Changing a minibinder against OHCU decarboxylase

The target is 2-oxo-4-hydroxy-4-carboxy-5-ureidoimidazoline (OHCU) decarboxylase from the fish group Percomorphaceae, and the sequence used may be one domain of it. The site combines largely nonpolar helical surfaces with neighboring loops and some polar residues.

Target sequence: MSALEAAFQEFIDALPDSGKEGILRCHPDLAGRDLHRGTLTPESHEEQGGAGLDSLDPSEASLMAQLNQRYKRRFGFPFIICAKMNDKGSILQQLKERVNKDHAEERAHGIEEVKKICHLRLQALTVHKL

Starting minibinder, 89 residues: SKKMKEKFEKIIKRVLLMFLLIVDNPEINAKLQKKIKKYEKILESISEDDEEELDKLFDKVLDEMLEIFDLEPEQKEELKKILKKIFNQ

All structures here are computed, and each verdict on binding reflects how a prediction of the interface is rated, with nothing measured. Each design is made from, and compared with, the best one so far, called the parent. Changes are always in the binder.

Problem: How does L17T, in helix 1, fare?

Solution: It ranks worse. Leucine touches target F8, whereas threonine touches target L4. Binder M18 and I22 gain contacts, but binder R14 loses target L4, and binder L21 loses target C118 and a backbone hydrogen bond to target R121. The losses may outweigh the gains.

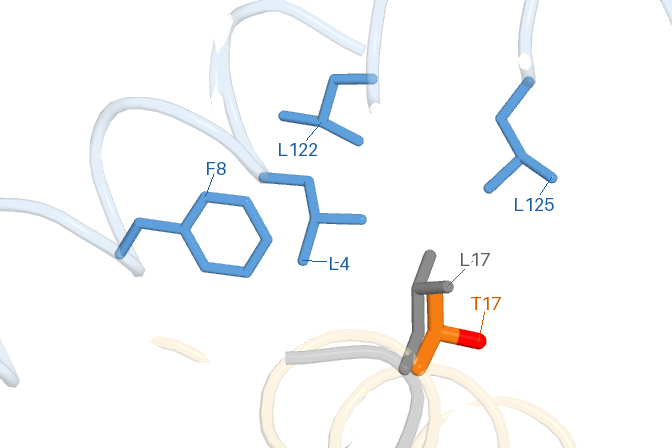
L17T beside target L4 and F8, with the old side chain gray, the new one orange and target residues blue. In every panel, a dashed line is a polar contact in that particular model; the description keeps to bonds found in a majority of the models.

Problem: What does L16Y, in helix 1, do?

Solution: The design ranks about the same. Neither side chain makes steady contact with the target, which probably explains the indifference. The parent stays.

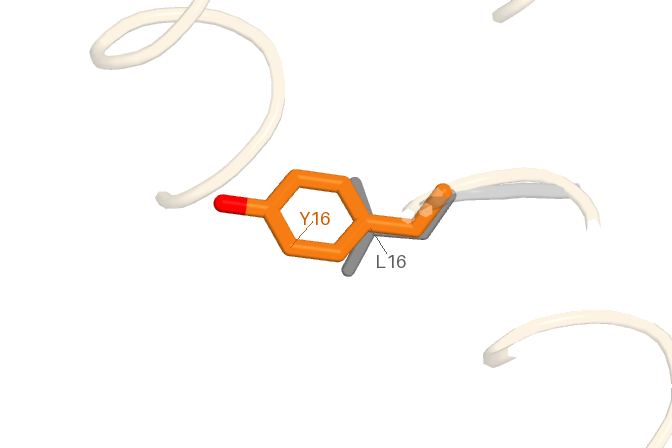
L16Y, with no target residue near enough to draw.

Problem: What follows from F69Y, in the loop after helix 3?

Solution: It ranks far worse. Phenylalanine nestles against target F11, L15, G19 and I23, while the tyrosine design has no reliable predicted placement. This nonpolar patch likely offers the added hydroxyl neither room nor a partner.

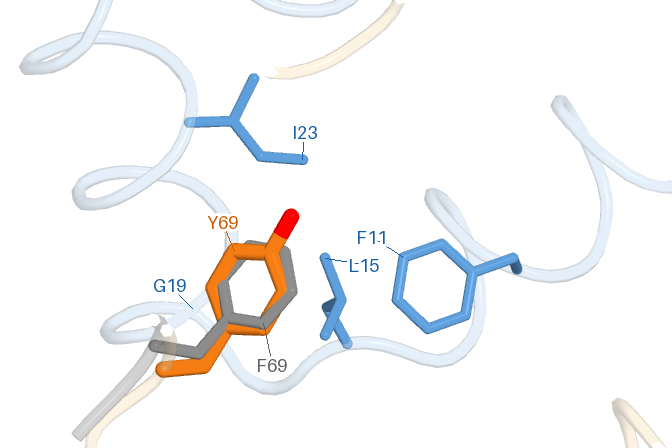
F69Y with target F11, L15, G19 and I23.

Problem: How does P26K, at the start of helix 2, compare?

Solution: The ranking hardly moves, and the parent stays. Proline touches target T41 and lysine touches target L40, apparently an even trade.

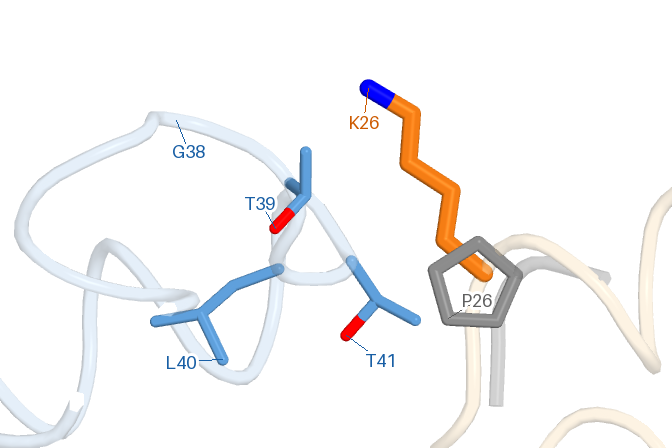
P26K near target T39, L40 and T41.

Problem: What happens with the loop change F69T?

Solution: This design ranks far worse, and its position on the target is uncertain. Small, polar threonine presumably cannot fill the ring's space among target F11, L15, G19 and I23.

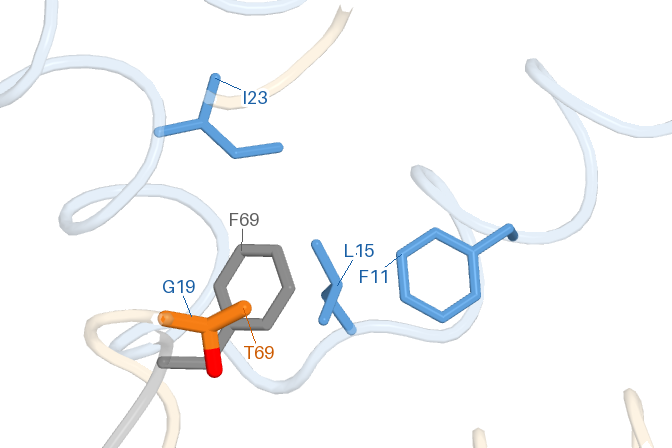
F69T with target F11, L15, G19 and I23.

Problem: Where does D24Q, in the loop after helix 1, rank?

Solution: It ranks far worse. Aspartate lies against target H27 and P28, hydrogen bonds to target T41 and S44, and forms a salt bridge with target R121. Neutral glutamine hydrogen bonds to S44 and R121 but gives up T41, P28 and the salt bridge. Both its lack of charge and its extra length may matter.

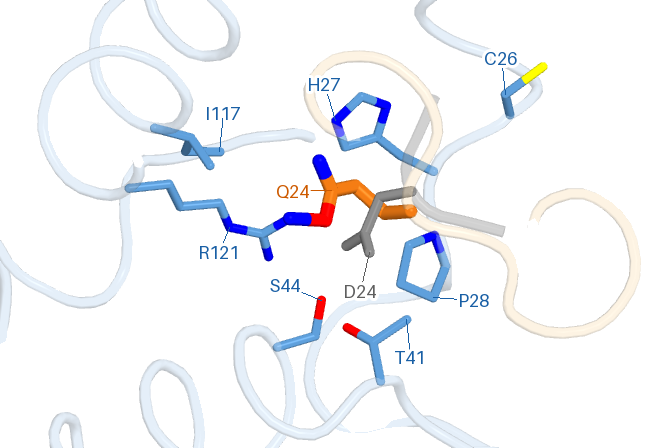
D24Q with target H27, P28, T41, S44 and R121.

Problem: What is the effect of Q75F, in helix 4?

Solution: The design ranks worse. Both side chains rest on target P16, and binder I22 gains target F11, so the contacts do not explain the drop.

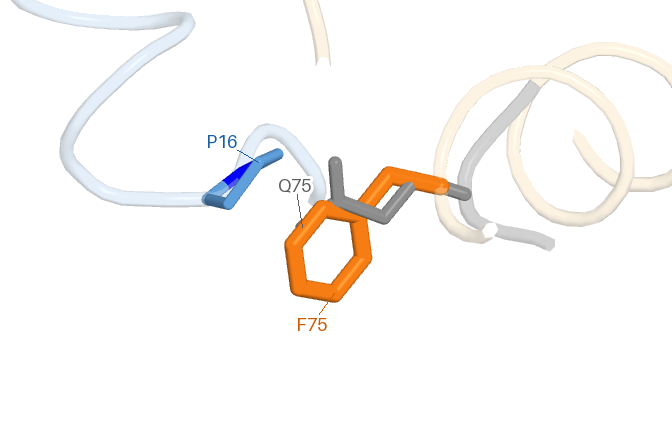
Q75F beside target P16.

Problem: How does I22Q, at the end of helix 1, do?

Solution: It ranks far worse. Isoleucine meets target I12 and I23 while its backbone hydrogen bonds to target H27. With glutamine, no dependable complex is predicted, plausibly because burying an amide among hydrocarbons is costly.

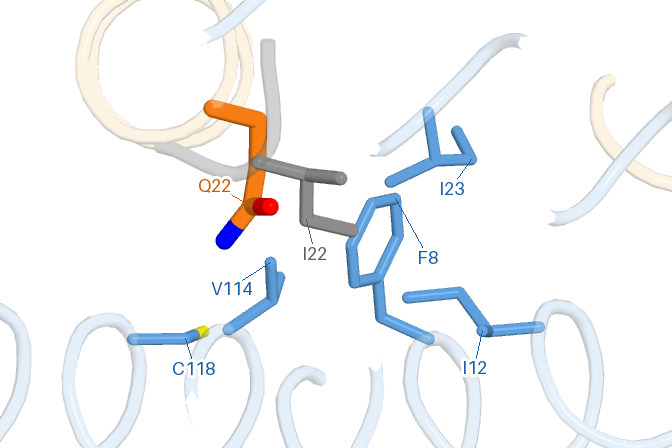
I22Q with target F8, I12 and I23.

Problem: What comes of the loop change D24R?

Solution: The result ranks far worse, with no trustworthy arrangement on the target. A long, positive side chain replaces the salt bridge partner of target R121, so repulsion and crowding are likely causes.

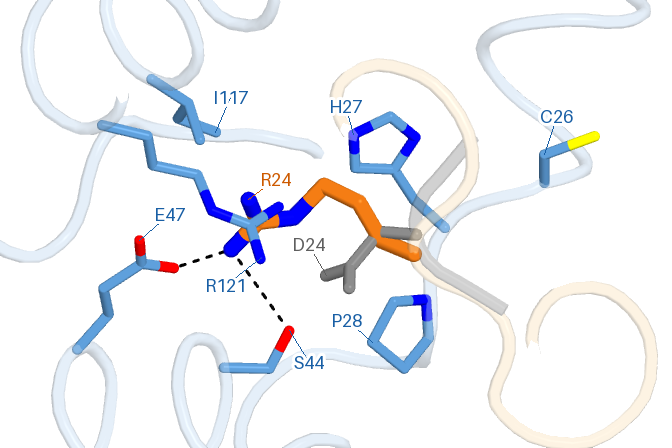
D24R near target H27, P28, S44 and R121.

Problem: How does F87Y, in helix 4, fare?

Solution: It ranks worse. Phenylalanine contacts target L4, A7 and F8, but tyrosine holds no steady contact, suggesting that its hydroxyl suits this nonpolar surface poorly. Other contacts shift, and a new salt bridge from binder K85 to target E10 does not appear to compensate.

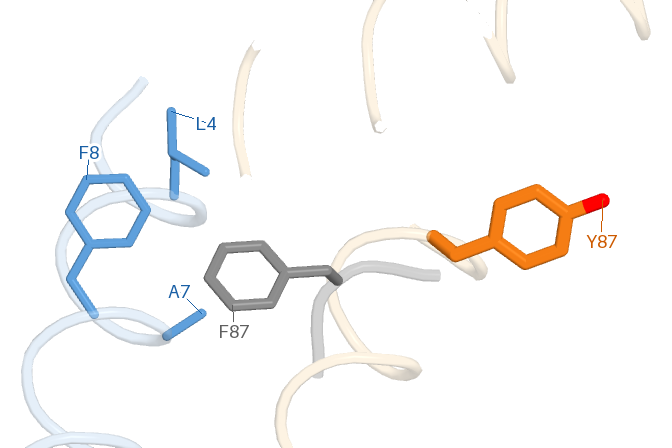
F87Y with target L4, A7 and F8.

Problem: What does P26L, in helix 2, do?

Solution: It ranks roughly level with the parent, which stays. Leucine keeps proline's contact with target T41 and adds target T39, so an extra contact need not improve a design.

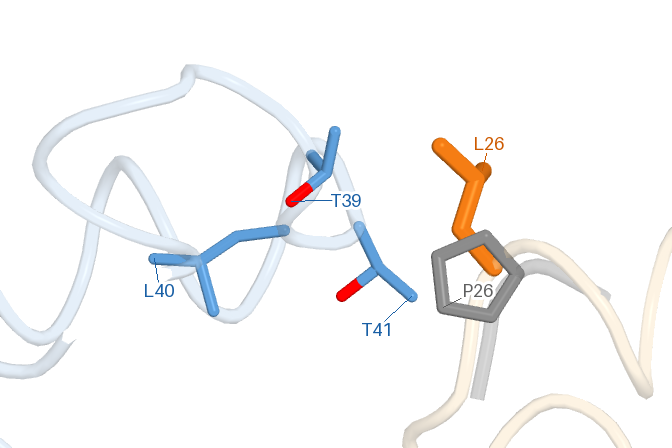
P26L beside target T39, L40 and T41.

Problem: Where does I22V, in helix 1, land?

Solution: The design ranks worse. Valine retains target I12 and I23 and the backbone bond to target H27. However, binder L17, L21 and D24 lose target F8, C118 and S44, respectively. Removing one carbon may loosen the surrounding fit.

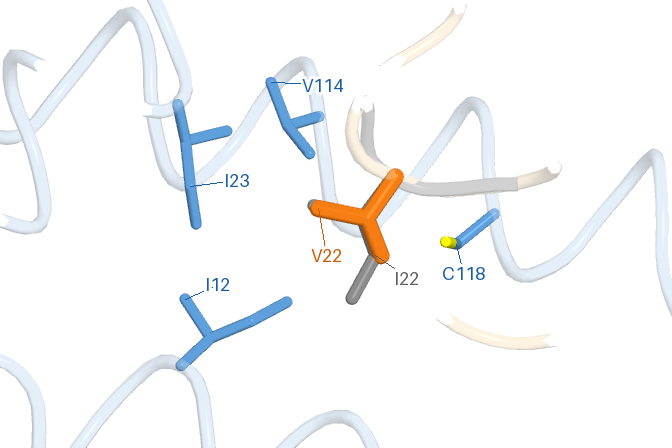
I22V with target I12, I23, V114 and C118.

Problem: What happens with M18R, in helix 1?

Solution: It ranks far worse. Methionine lies against target F8 and F11, whereas the arginine design cannot be placed with confidence. Burying a charge between the helices is the likely cost.

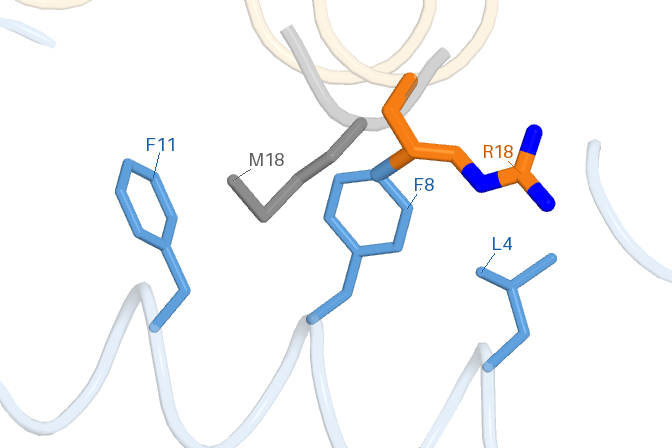
M18R with target L4, F8 and F11.

Problem: How does M18E, at the same position, compare with the parent?

Solution: This too ranks far worse and lacks a reliable placement. Since both charges fare badly, target F8 and F11 seem to need a nonpolar partner here.

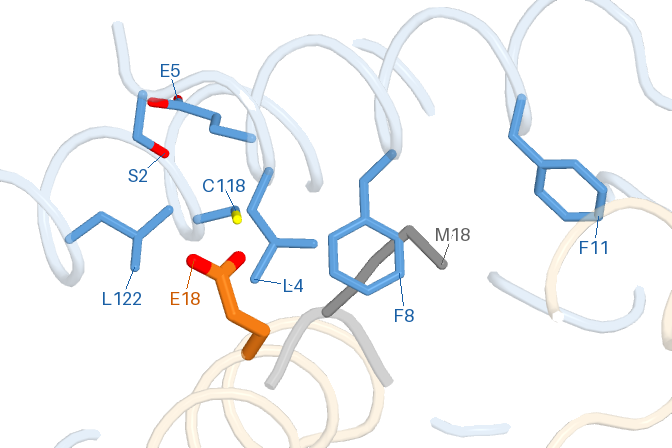
M18E with target L4, E5, F8 and F11.

Problem: What is the effect of L83I, in helix 4?

Solution: The ranking is essentially unchanged, so the parent stays. Both isomers touch target F11, which seems to accept either branching pattern here.

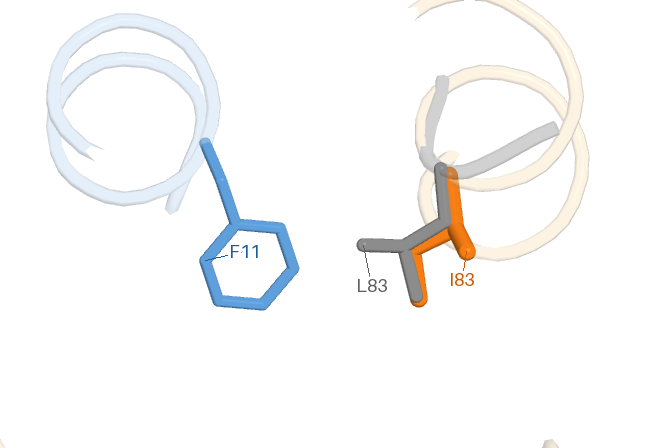
L83I beside target F11.

Problem: How does N29H, in helix 2, do?

Solution: It ranks better and becomes the parent. Asparagine and histidine both only graze target T41, so direct contact does not explain the gain. Binder D24 acquires a hydrogen bond from its backbone to that of target C26, hinting that histidine helps seat the nearby loop.

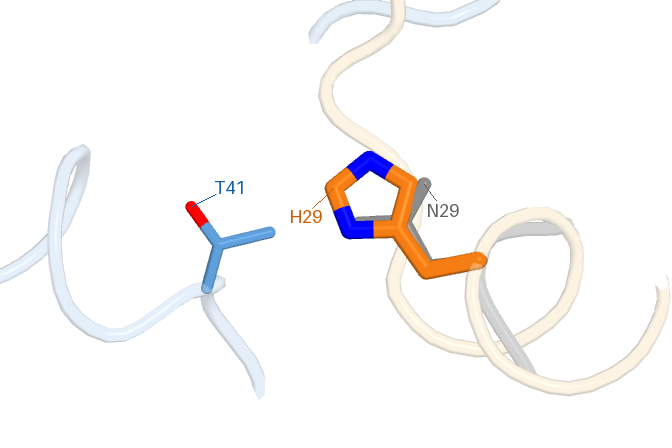
N29H near target T41.

Problem: What does L17T, in helix 1, do in the parent carrying N29H?

Solution: The design ranks better, and both changes carry forward. Position 17 again trades target F8 for L4. Binder M18 gains target L4 and A7, and binder I22 gains target F8, while binder R14, D24 and F87 lose target L4, S44 and F8, respectively. The smaller side chain may let helix 1 settle closer. The same change ranks worse without N29H, so its value appears to depend on that background, though the contacts do not clearly show why.

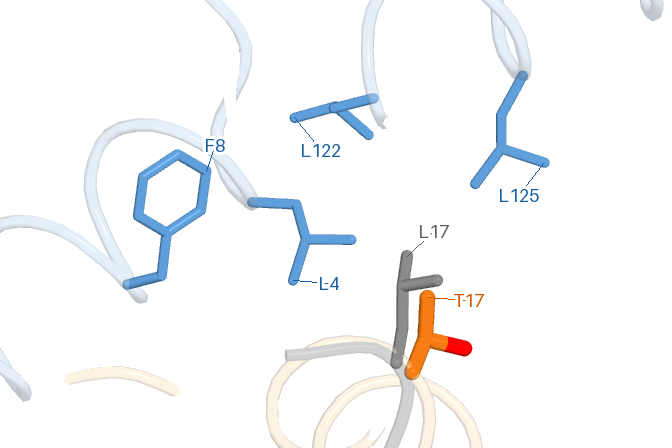
L17T with target L4, F8, L122 and L125.

Problem: What follows from I86L, in helix 4?

Solution: It ranks worse. Leucine keeps target A7 and E10 and adds target F11, but binder T17 loses target L4, and binder M18 loses target L4 and A7. The altered branching may displace helix 1.

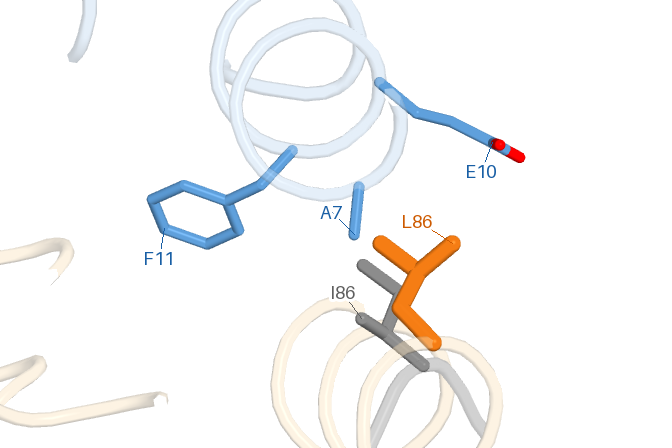
I86L with target A7, E10 and F11.

Problem: Where does the loop change D24E rank?

Solution: It ranks far worse. Glutamate keeps aspartate's contacts, including the salt bridge with target R121, and adds a hydrogen bond to target S44. Nearby binder residues gain contacts too, but binder M18 loses target L4 and A7, and binder I22 loses target I12. The longer side chain may preserve the polar network at the expense of nonpolar packing.

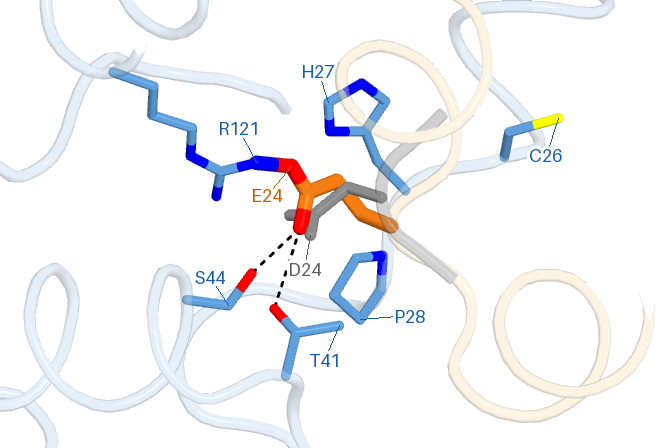
D24E with target C26, H27, P28, T41, S44 and R121.

The best design overall carries N29H and L17T. It ranks better than the start and has a confidently predicted interface.

Final sequence: SKKMKEKFEKIIKRVLTMFLLIVDNPEIHAKLQKKIKKYEKILESISEDDEEELDKLFDKVLDEMLEIFDLEPEQKEELKKILKKIFNQ

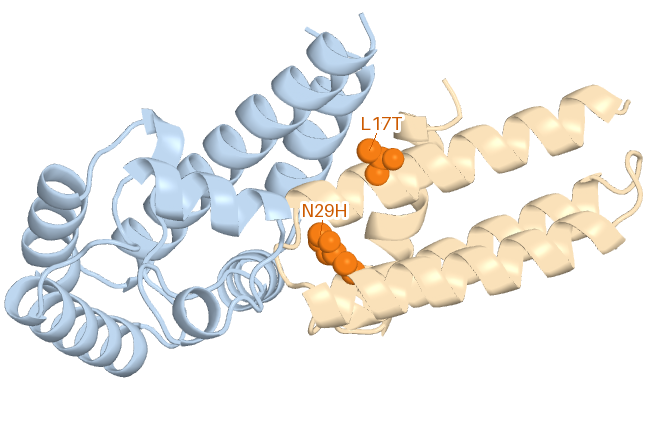
The final complex, target pale blue and binder pale orange, with the side chains changed by L17T and N29H as orange spheres.

The predictions favor a closely fitted nonpolar face: binder M18 against target F8 and F11, binder I22 against target I12 and I23, binder F69 against target F11, G19 and I23, and binder F87 against target L4 and A7. Beside that face, they favor aspartate at binder position 24, whose short reach and negative charge appear to suit target T41 and R121. Histidine is preferred at binder position 29, and threonine at 17 once that histidine is present. Binder positions 16, 26 and 83 tolerate the changes tried.

For predicted binding, the things to avoid in the binder are charge at 18, a polar or smaller residue at 22, tyrosine or threonine at 69, tyrosine at 87, phenylalanine at 75, leucine at 86, and a longer side chain at 24, even one that keeps the charge.